Mutating a minibinder against a Clostridium transposase-family protein

The target, from the Clostridium group of transposases and inactivated derivatives, has the sequence: MKRYELDKYKFEIINLYIDQKLSCSKIADKLGCSLCGIYDALKRWKVSTRNLRDSHLVYSVNDDYFSEIDIEEKAYWLGFIYADGYVTGSKLGIAIANLDRMHLEKFKKCIGSDYKIKSYVSNSVYGSCKYCRILINSEKLVKDIMMRKITII

The starting design, an 88-residue minibinder, has the sequence: MSEEEFEEFFRENPRRFAKNIVGVLMGVVENLSESEFWEVAKRLLKSMPKEEALEILDEVYERLRSGRFRKNPLIEEFYRFLKEEIER

Predicted starting complex, target first:
Amino acid sequence: MKRYELDKYKFEIINLYIDQKLSCSKIADKLGCSLCGIYDALKRWKVSTRNLRDSHLVYSVNDDYFSEIDIEEKAYWLGFIYADGYVTGSKLGIAIANLDRMHLEKFKKCIGSDYKIKSYVSNSVYGSCKYCRILINSEKLVKDIMMRKITII
Amino acid sequence: MSEEEFEEFFRENPRRFAKNIVGVLMGVVENLSESEFWEVAKRLLKSMPKEEALEILDEVYERLRSGRFRKNPLIEEFYRFLKEEIER
């Protein structure tokens, strides 16, 4: 039932996807529906989806958050990144124990990210542990972090 | 403003708070001179409550003993300095 409710918006969704080049995630947010619903609808309508890079969830973030370390909050979060962060290409990642998830959510809010933090299970010889992760795709943010010195507090 | 937030962060998760503060110091070590490191470190500790300083001491100790920071004489000096300041 819910899948076919989107057919009323078919031309709007195709315009957003094809003409305006919005990601499926942004279209879902705009219409107040699930990402899977948009992707399934595009497949039903036989609209050619972009390659994985084009169809990946594009999360927004305040790209300029670390352009100046002008308050102690930013320095603290930069310390968080130095403690548990990693960089891969144009992406900043932080993976931490799930019991610290609320701190990661605070970080997310402060940098203006809409990334949906998920919890995962990692298995080792000593058993399994639960962790959570954020992955921010921003060339500007990564550049600023890699070049940034801690401003005196 | 930030002092109230830091108190809340510490109260909520002392170990996570200490890890992030040590992260700040590690960023300074990698990017600034030794004298600049000591300026930042001493300034950070000047008004720090003893309970927060103790958590930072524990985190620095764990990092030194883990084998990941085998040769960092500045961090070893910082550990000794912090221990003396707490015991004073």
């Amino acid at each position: 039932m819910k899948r076919y409710e989107l057919d009323k918006y078919k031309f709007e969704i195709i315009n957003l996807y094809i003409d305006q080049k919005l990601s499926c995630s942004k279209i879902a947010d705009k219409l107040g529906c699930s990402l899977c619903g948009i992707y399934d609808a595009l497949k039903r309508w036989k609209v050619s989806t972009r390659n994985l890079r084009d169809s990946h969830l594009v999360y927004s973030v305040n790209d300029d958050y670390f352009s100046e370390i002008d308050i102690e909050e930013k320095a603290y979060w930069l310390g968080f990144i130095y403690a548990d962060g990693y960089v891969t290409g144009s992406k900043l990642g932080i993976a931490i124990a799930n019991l610290d998830r609320m701190h990661l959510e605070k970080f997310k809010k402060c940098i203006g990210s809409d990334y949906k933090i998920k919890s995962y299970v990692s298995n080792s010889v000593y058993g399994s542990c639960k962790y959570c992760r954020i992955l921010i795709n921003s060339e500007k943010l990564v550049k600023d972090i890699m070049m940034r010195k801690i401003t005196i507090i | 403003m930030s002092e109230e937030e830091f108190e809340e962060f510490f109260r909520e998760n002392p170990r996570r708070f200490a890890k992030n503060i040590v992260g700040v110091l590690m960023g300074v070590v990698e990017n600034l001179s030794e004298s600049e490191f000591w300026e930042v470190a001493k300034r950070l500790l000047k008004s720090m409550p003893k309970e927060e300083a103790l958590e930072i001491l524990d985190e620095v100790y764990e990092r030194l003993r883990s084998g990941r920071f085998r040769k960092n004489p500045l961090i070893e000096e910082f550990y000794r300095f912090l221990k003396e300041e707490i015991e004073r």

The site centres on a target helix bearing Y76, W77, F80 and D84, with D100, H103 and K106 nearby. Binder F6, F9, F17, N20 and I21 gather around Y76, while E12, N13 and R16 meet the charged target residues. All structures and binding outcomes here are computed predictions, not measurements.

In the first round, N13K may render the binder far less potent than the starting design. Binder N13 sits in the loop between the first two helices and hydrogen-bonds to target D100. Lysine could in principle pair with that aspartate, yet the variant cannot be placed reliably, suggesting that this loop suits a short, neutral side chain.

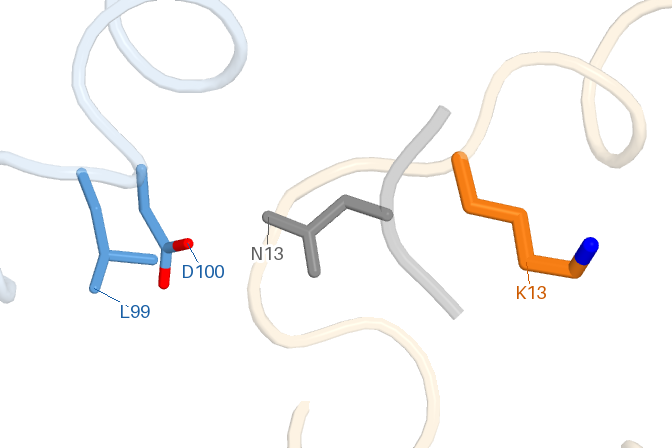
N13K laid onto the earlier pose beside target L99 and D100, with the old side chain gray, the new one orange and target residues blue. These views use one predicted model apiece and draw its polar contacts as dashes; the text goes by what most predictions agree on, which may be fewer bonds.

The F6I, F9L, V28A variant is predicted to outperform the running best. In the first helix, L9 keeps the contacts of F9 with target Y76, W77, H103 and K106, whereas I6 gives up Y76 and only grazes E72. Position 28, in the second helix, has no persistent contact either way, and binder E12 gains packing against target M102. The mutations cannot be credited separately, and all three are carried forward.

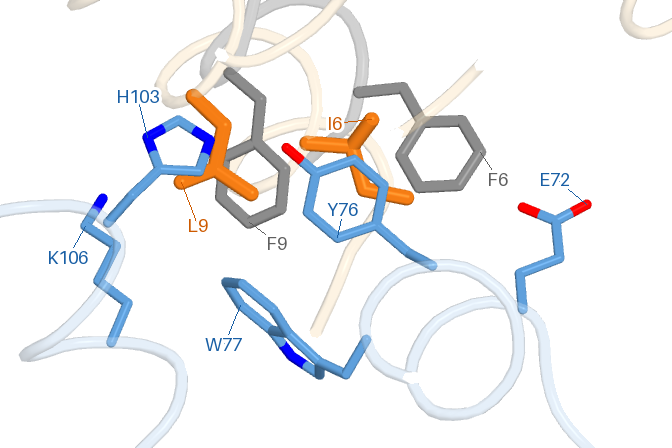
F9L and F6I with target E72, Y76, W77, H103 and K106.

R63Y likely makes a better binder than the running best, and is kept. In the fourth helix, R63 hydrogen-bonds to the target backbone at Y82, A83 and G85 and lies against A83, D84 and I153. The tyrosine rests only on A83. Other contacts disappear too, including the salt bridge from binder K19 to target D84, so the contacts do not explain the gain.

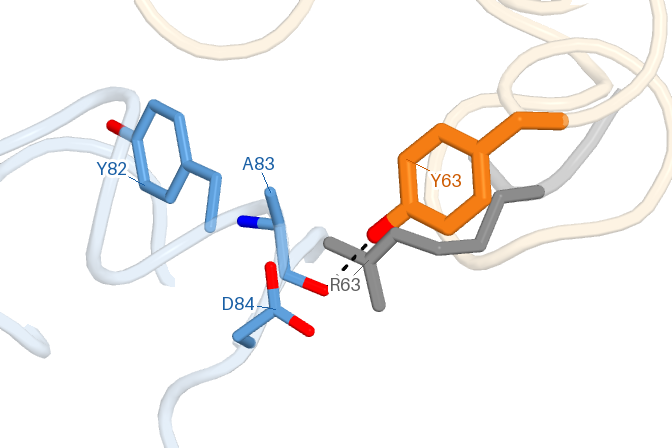
R63Y with target Y82, A83 and D84, the old binder laid onto the new pose.

If N20I is tested, it should come out far behind the running best. Binder N20, in the second helix, lies against target Y76 and F80. Isoleucine adds G79 and the K19 salt bridge returns, but the binder shifts. A branched, nonpolar side chain may sit poorly this close to the target helix.

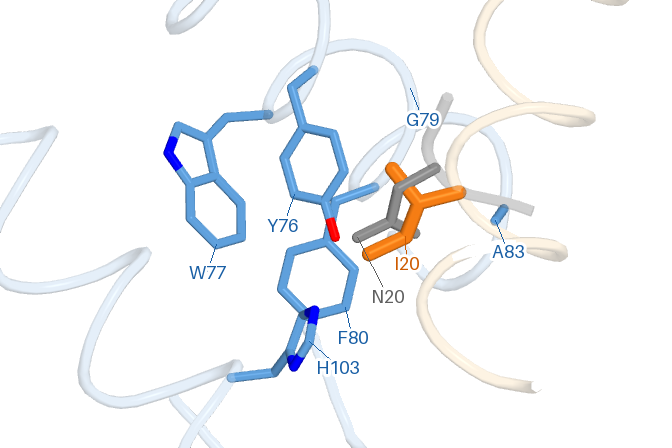
N20I with target Y76, W77, G79, F80, A83 and H103.

When it comes to G23A, predicted binding improves. Binder G23, a turn further along the second helix, only brushes target A75 and G79, whereas alanine nestles against G79, Y82 and A83. The pose adjusts, bringing binder V24 onto G79 and K19 onto A83 and D84. The methyl group probably fills the shallow hollow beside the target's glycine, and may also steady the binder helix. This variant becomes the running best.

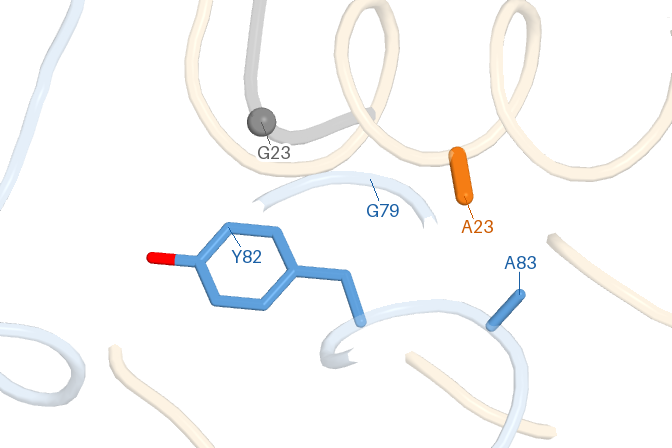
G23A with target G79, Y82 and A83, the old binder laid onto the new pose.

E12V may leave the binder much less potent than the running best. From the first helix, E12 touches target M102, hydrogen-bonds to the side chain and backbone of H103, and forms a salt bridge with K106. Valine, short and uncharged, keeps none of this, and the binder's more distant contacts with target I150 also loosen.

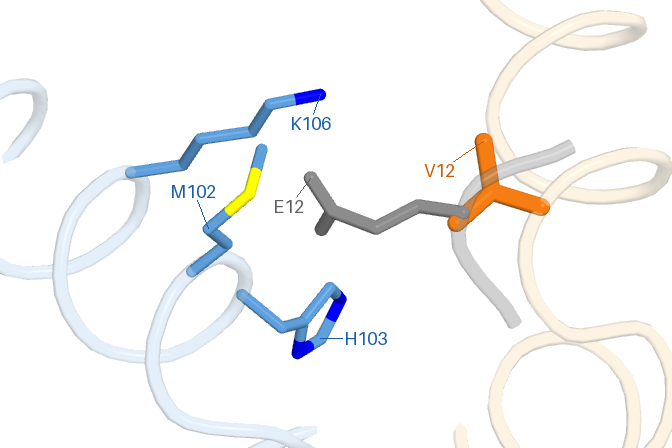
E12V with target M102, H103 and K106.

The F17W, E30Q, F37I variant is expected to bind far more weakly than the running best. Binder F17 lies on target Y76, loop residue E30 meets K149 and the I150 backbone, and F37 in the third helix covers A75 and I153. No reliable pose emerges. Crowding at Y76, lost charge beside K149 or reduced cover of A75 could each contribute.

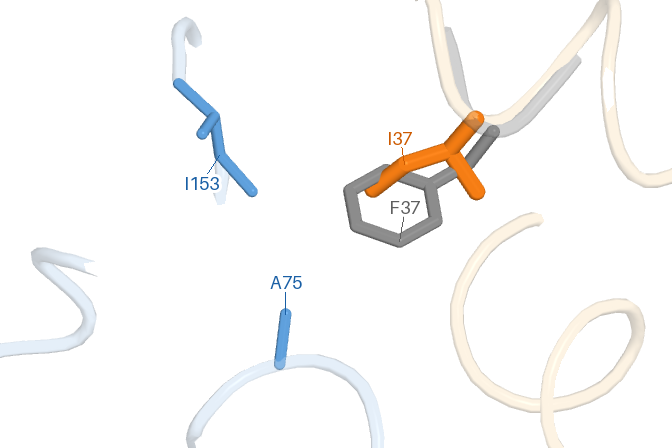
F37I laid onto the earlier pose with target A75 and I153.

N20M likely gives a far poorer binder than the running best. By now binder N20 hydrogen-bonds to target Y76 as well as touching G79 and F80, and methionine yields no dependable pose. Since both a branched and a flexible hydrophobic replacement fare badly, the position seems to need asparagine's compactness, its polarity, or both.

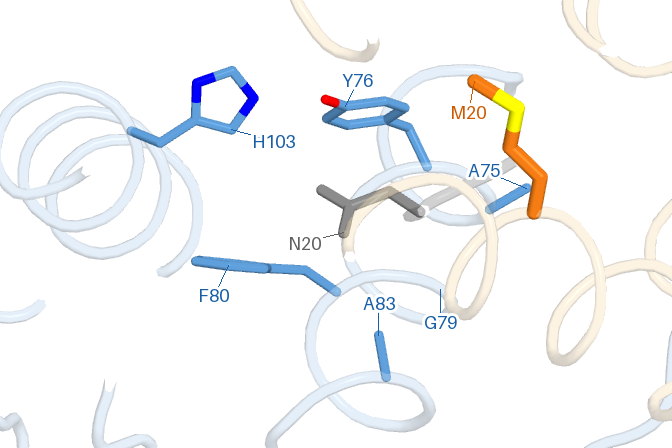
N20M laid onto the earlier pose with target A75, Y76, G79, F80, A83 and H103.

If L9Q, R16Q and R68F are tested together, the variant should fall well behind the running best. Binder L9 packs against target Y76, W77 and H103, and R16 spans F80 and H103 while bridging D84 and D100. Loop residue R68 merely skims G85 and M146. The modelled complex becomes uncertain, plausibly because the glutamines remove hydrophobic packing and paired charges, though no mutation is isolated.

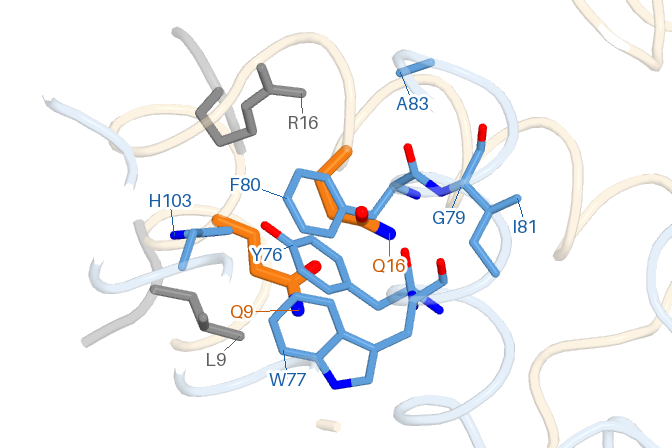
R16Q and L9Q laid onto the earlier pose with target Y76, W77, G79, F80, I81, A83 and H103.

With A23R, E30A and E36D, predicted binding drops sharply, and no trustworthy pose remains. Arginine is probably too large for the space binder A23 fills against target G79, Y82 and A83. However, E30A also removes a side chain beside target K149, and E36D keeps a negative charge at a position near target E72, so the cause is unresolved.

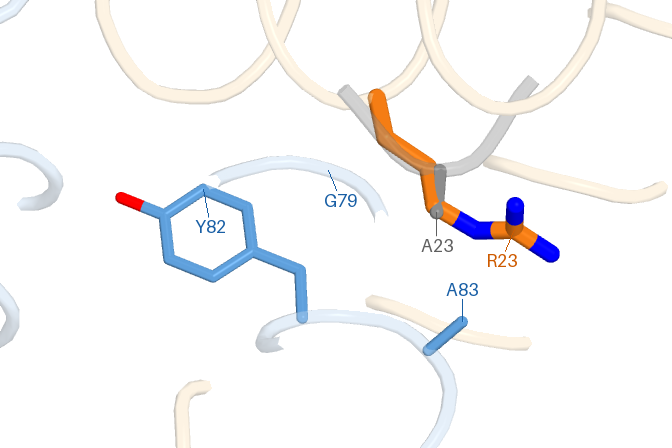
A23R with target G79, Y82 and A83.

F17Y may make the binder far less potent than the running best. The ring, in the second helix, stays on target Y76, and its new hydroxyl hydrogen-bonds to E72. Meanwhile binder E12 loses a hydrogen bond to H103, N13 loses its bond to D100, and R16 leaves F80. The new bond appears to come at the expense of this neighbouring network.

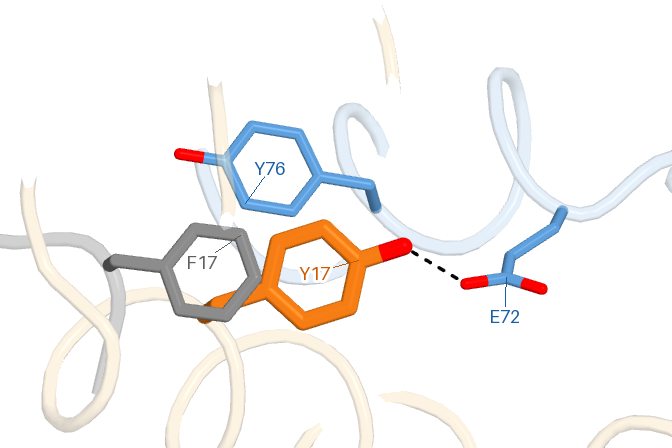
F17Y with target E72 and Y76.

The V24Y variant's modelled binding underperforms the running best. Binder V24 fits against target A75 and G79, while tyrosine leaves G79 and reaches I69, A75 and L78. Some packing is gained elsewhere, but binder A28 and V29 lose hold of target I150, including a backbone hydrogen bond. The ring may be too bulky to let both patches close.

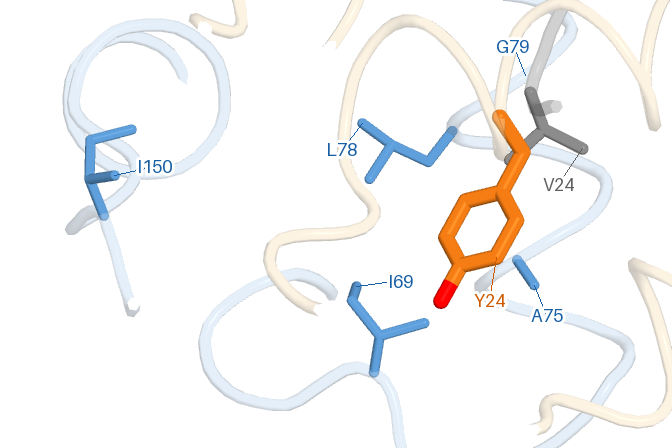
V24Y with target I69, A75, L78, G79 and I150.

E8F, V29P and R70M together likely make a much poorer binder than the running best. In the first helix, F8 forfeits the salt bridge of E8 to target K106. In the loops, P29 adds I153 to its I150 contact, and M70 touches Y82 instead of M147. The binder moves, pulling L9 off target W77 and H103, but no single mutation can be blamed.

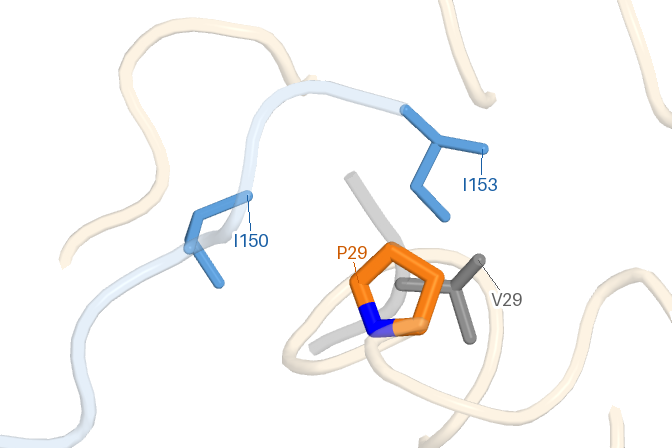
V29P with target I150 and I153.

If R70K is tested, it should finish far behind the running best. Binder R70 leans on target M147, whereas lysine makes no lasting contact. In the shifted pose, binder F37 gains target E72 and Y76, but A23 leaves Y82 and A83, and A28 loses its backbone bond to I150. Charge is conserved, so arginine's reach or flat guanidinium group may be what matters.

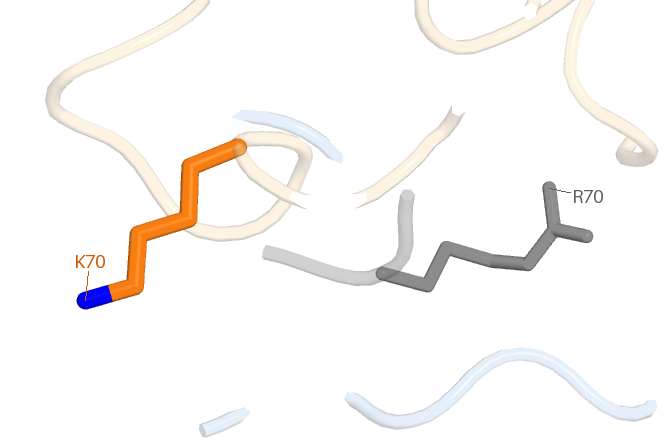
R70K, with the old binder laid onto the new pose and no target residue near enough to draw.

As for E12F, K19R and I21L, predicted binding gets much worse. Binder F12 rests on target H103 without the glutamate's hydrogen bonds or salt bridge. R19 scarcely reaches D84, L21 loses Y76, and neighbouring A23 and V24 also shed contacts. The result agrees with E12V, although the other mutations may contribute.

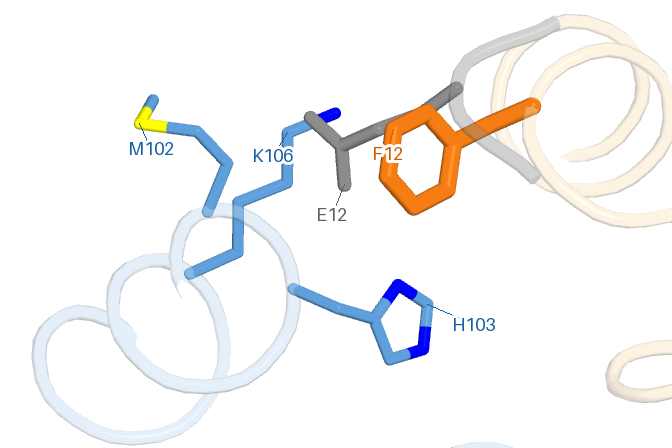
E12F with target M102, H103 and K106.

F69M may render the binder far less potent than the running best. From its loop, binder F69 settles among target I81, Y82, G85 and M146, and methionine holds none of them. The binder slides, gaining hydrogen bonds to target E72 while K19 leaves D84 and A23 leaves G79. The rigid aromatic ring probably anchors this edge of the interface.

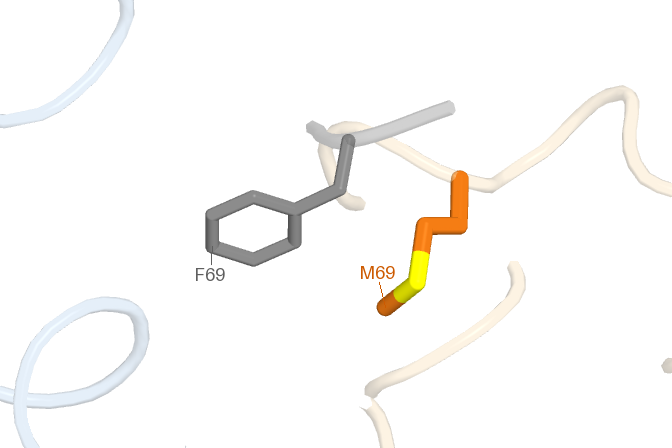
F69M, with the old binder laid onto the new pose and no target residue within drawing distance.

The best design overall carries F6I, F9L, G23A, V28A and R63Y. It is predicted to bind far better than the start, through a confidently modelled interface, and has the sequence: MSEEEIEELFRENPRRFAKNIVAVLMGAVENLSESEFWEVAKRLLKSMPKEEALEILDEVYEYLRSGRFRKNPLIEEFYRFLKEEIER

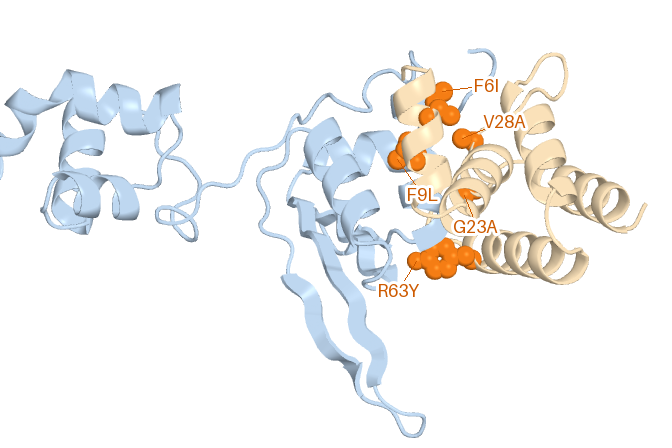
The final complex, with the target pale blue, the binder pale orange and side chains that differ from the start as orange spheres.

The predictions favor a binder that lies close along the target helix, with compact N20, A23 and V24 around target G79 and hydrophobic L9, F17 and I21 around target Y76. Beside this core they favor matched polar groups: binder E12 for H103 and K106, N13 for D100, and R16 and K19 for the aspartates. At the other edge they favor aromatic F69 and Y63, arginine at 70, and backbone pairing of binder A28 and E30 with target I150. They disfavor larger side chains facing G79, nonpolar residues at 12 or 20, lysine at 13 or 70, and new contacts, such as a hydroxyl reaching target E72, that displace established ones.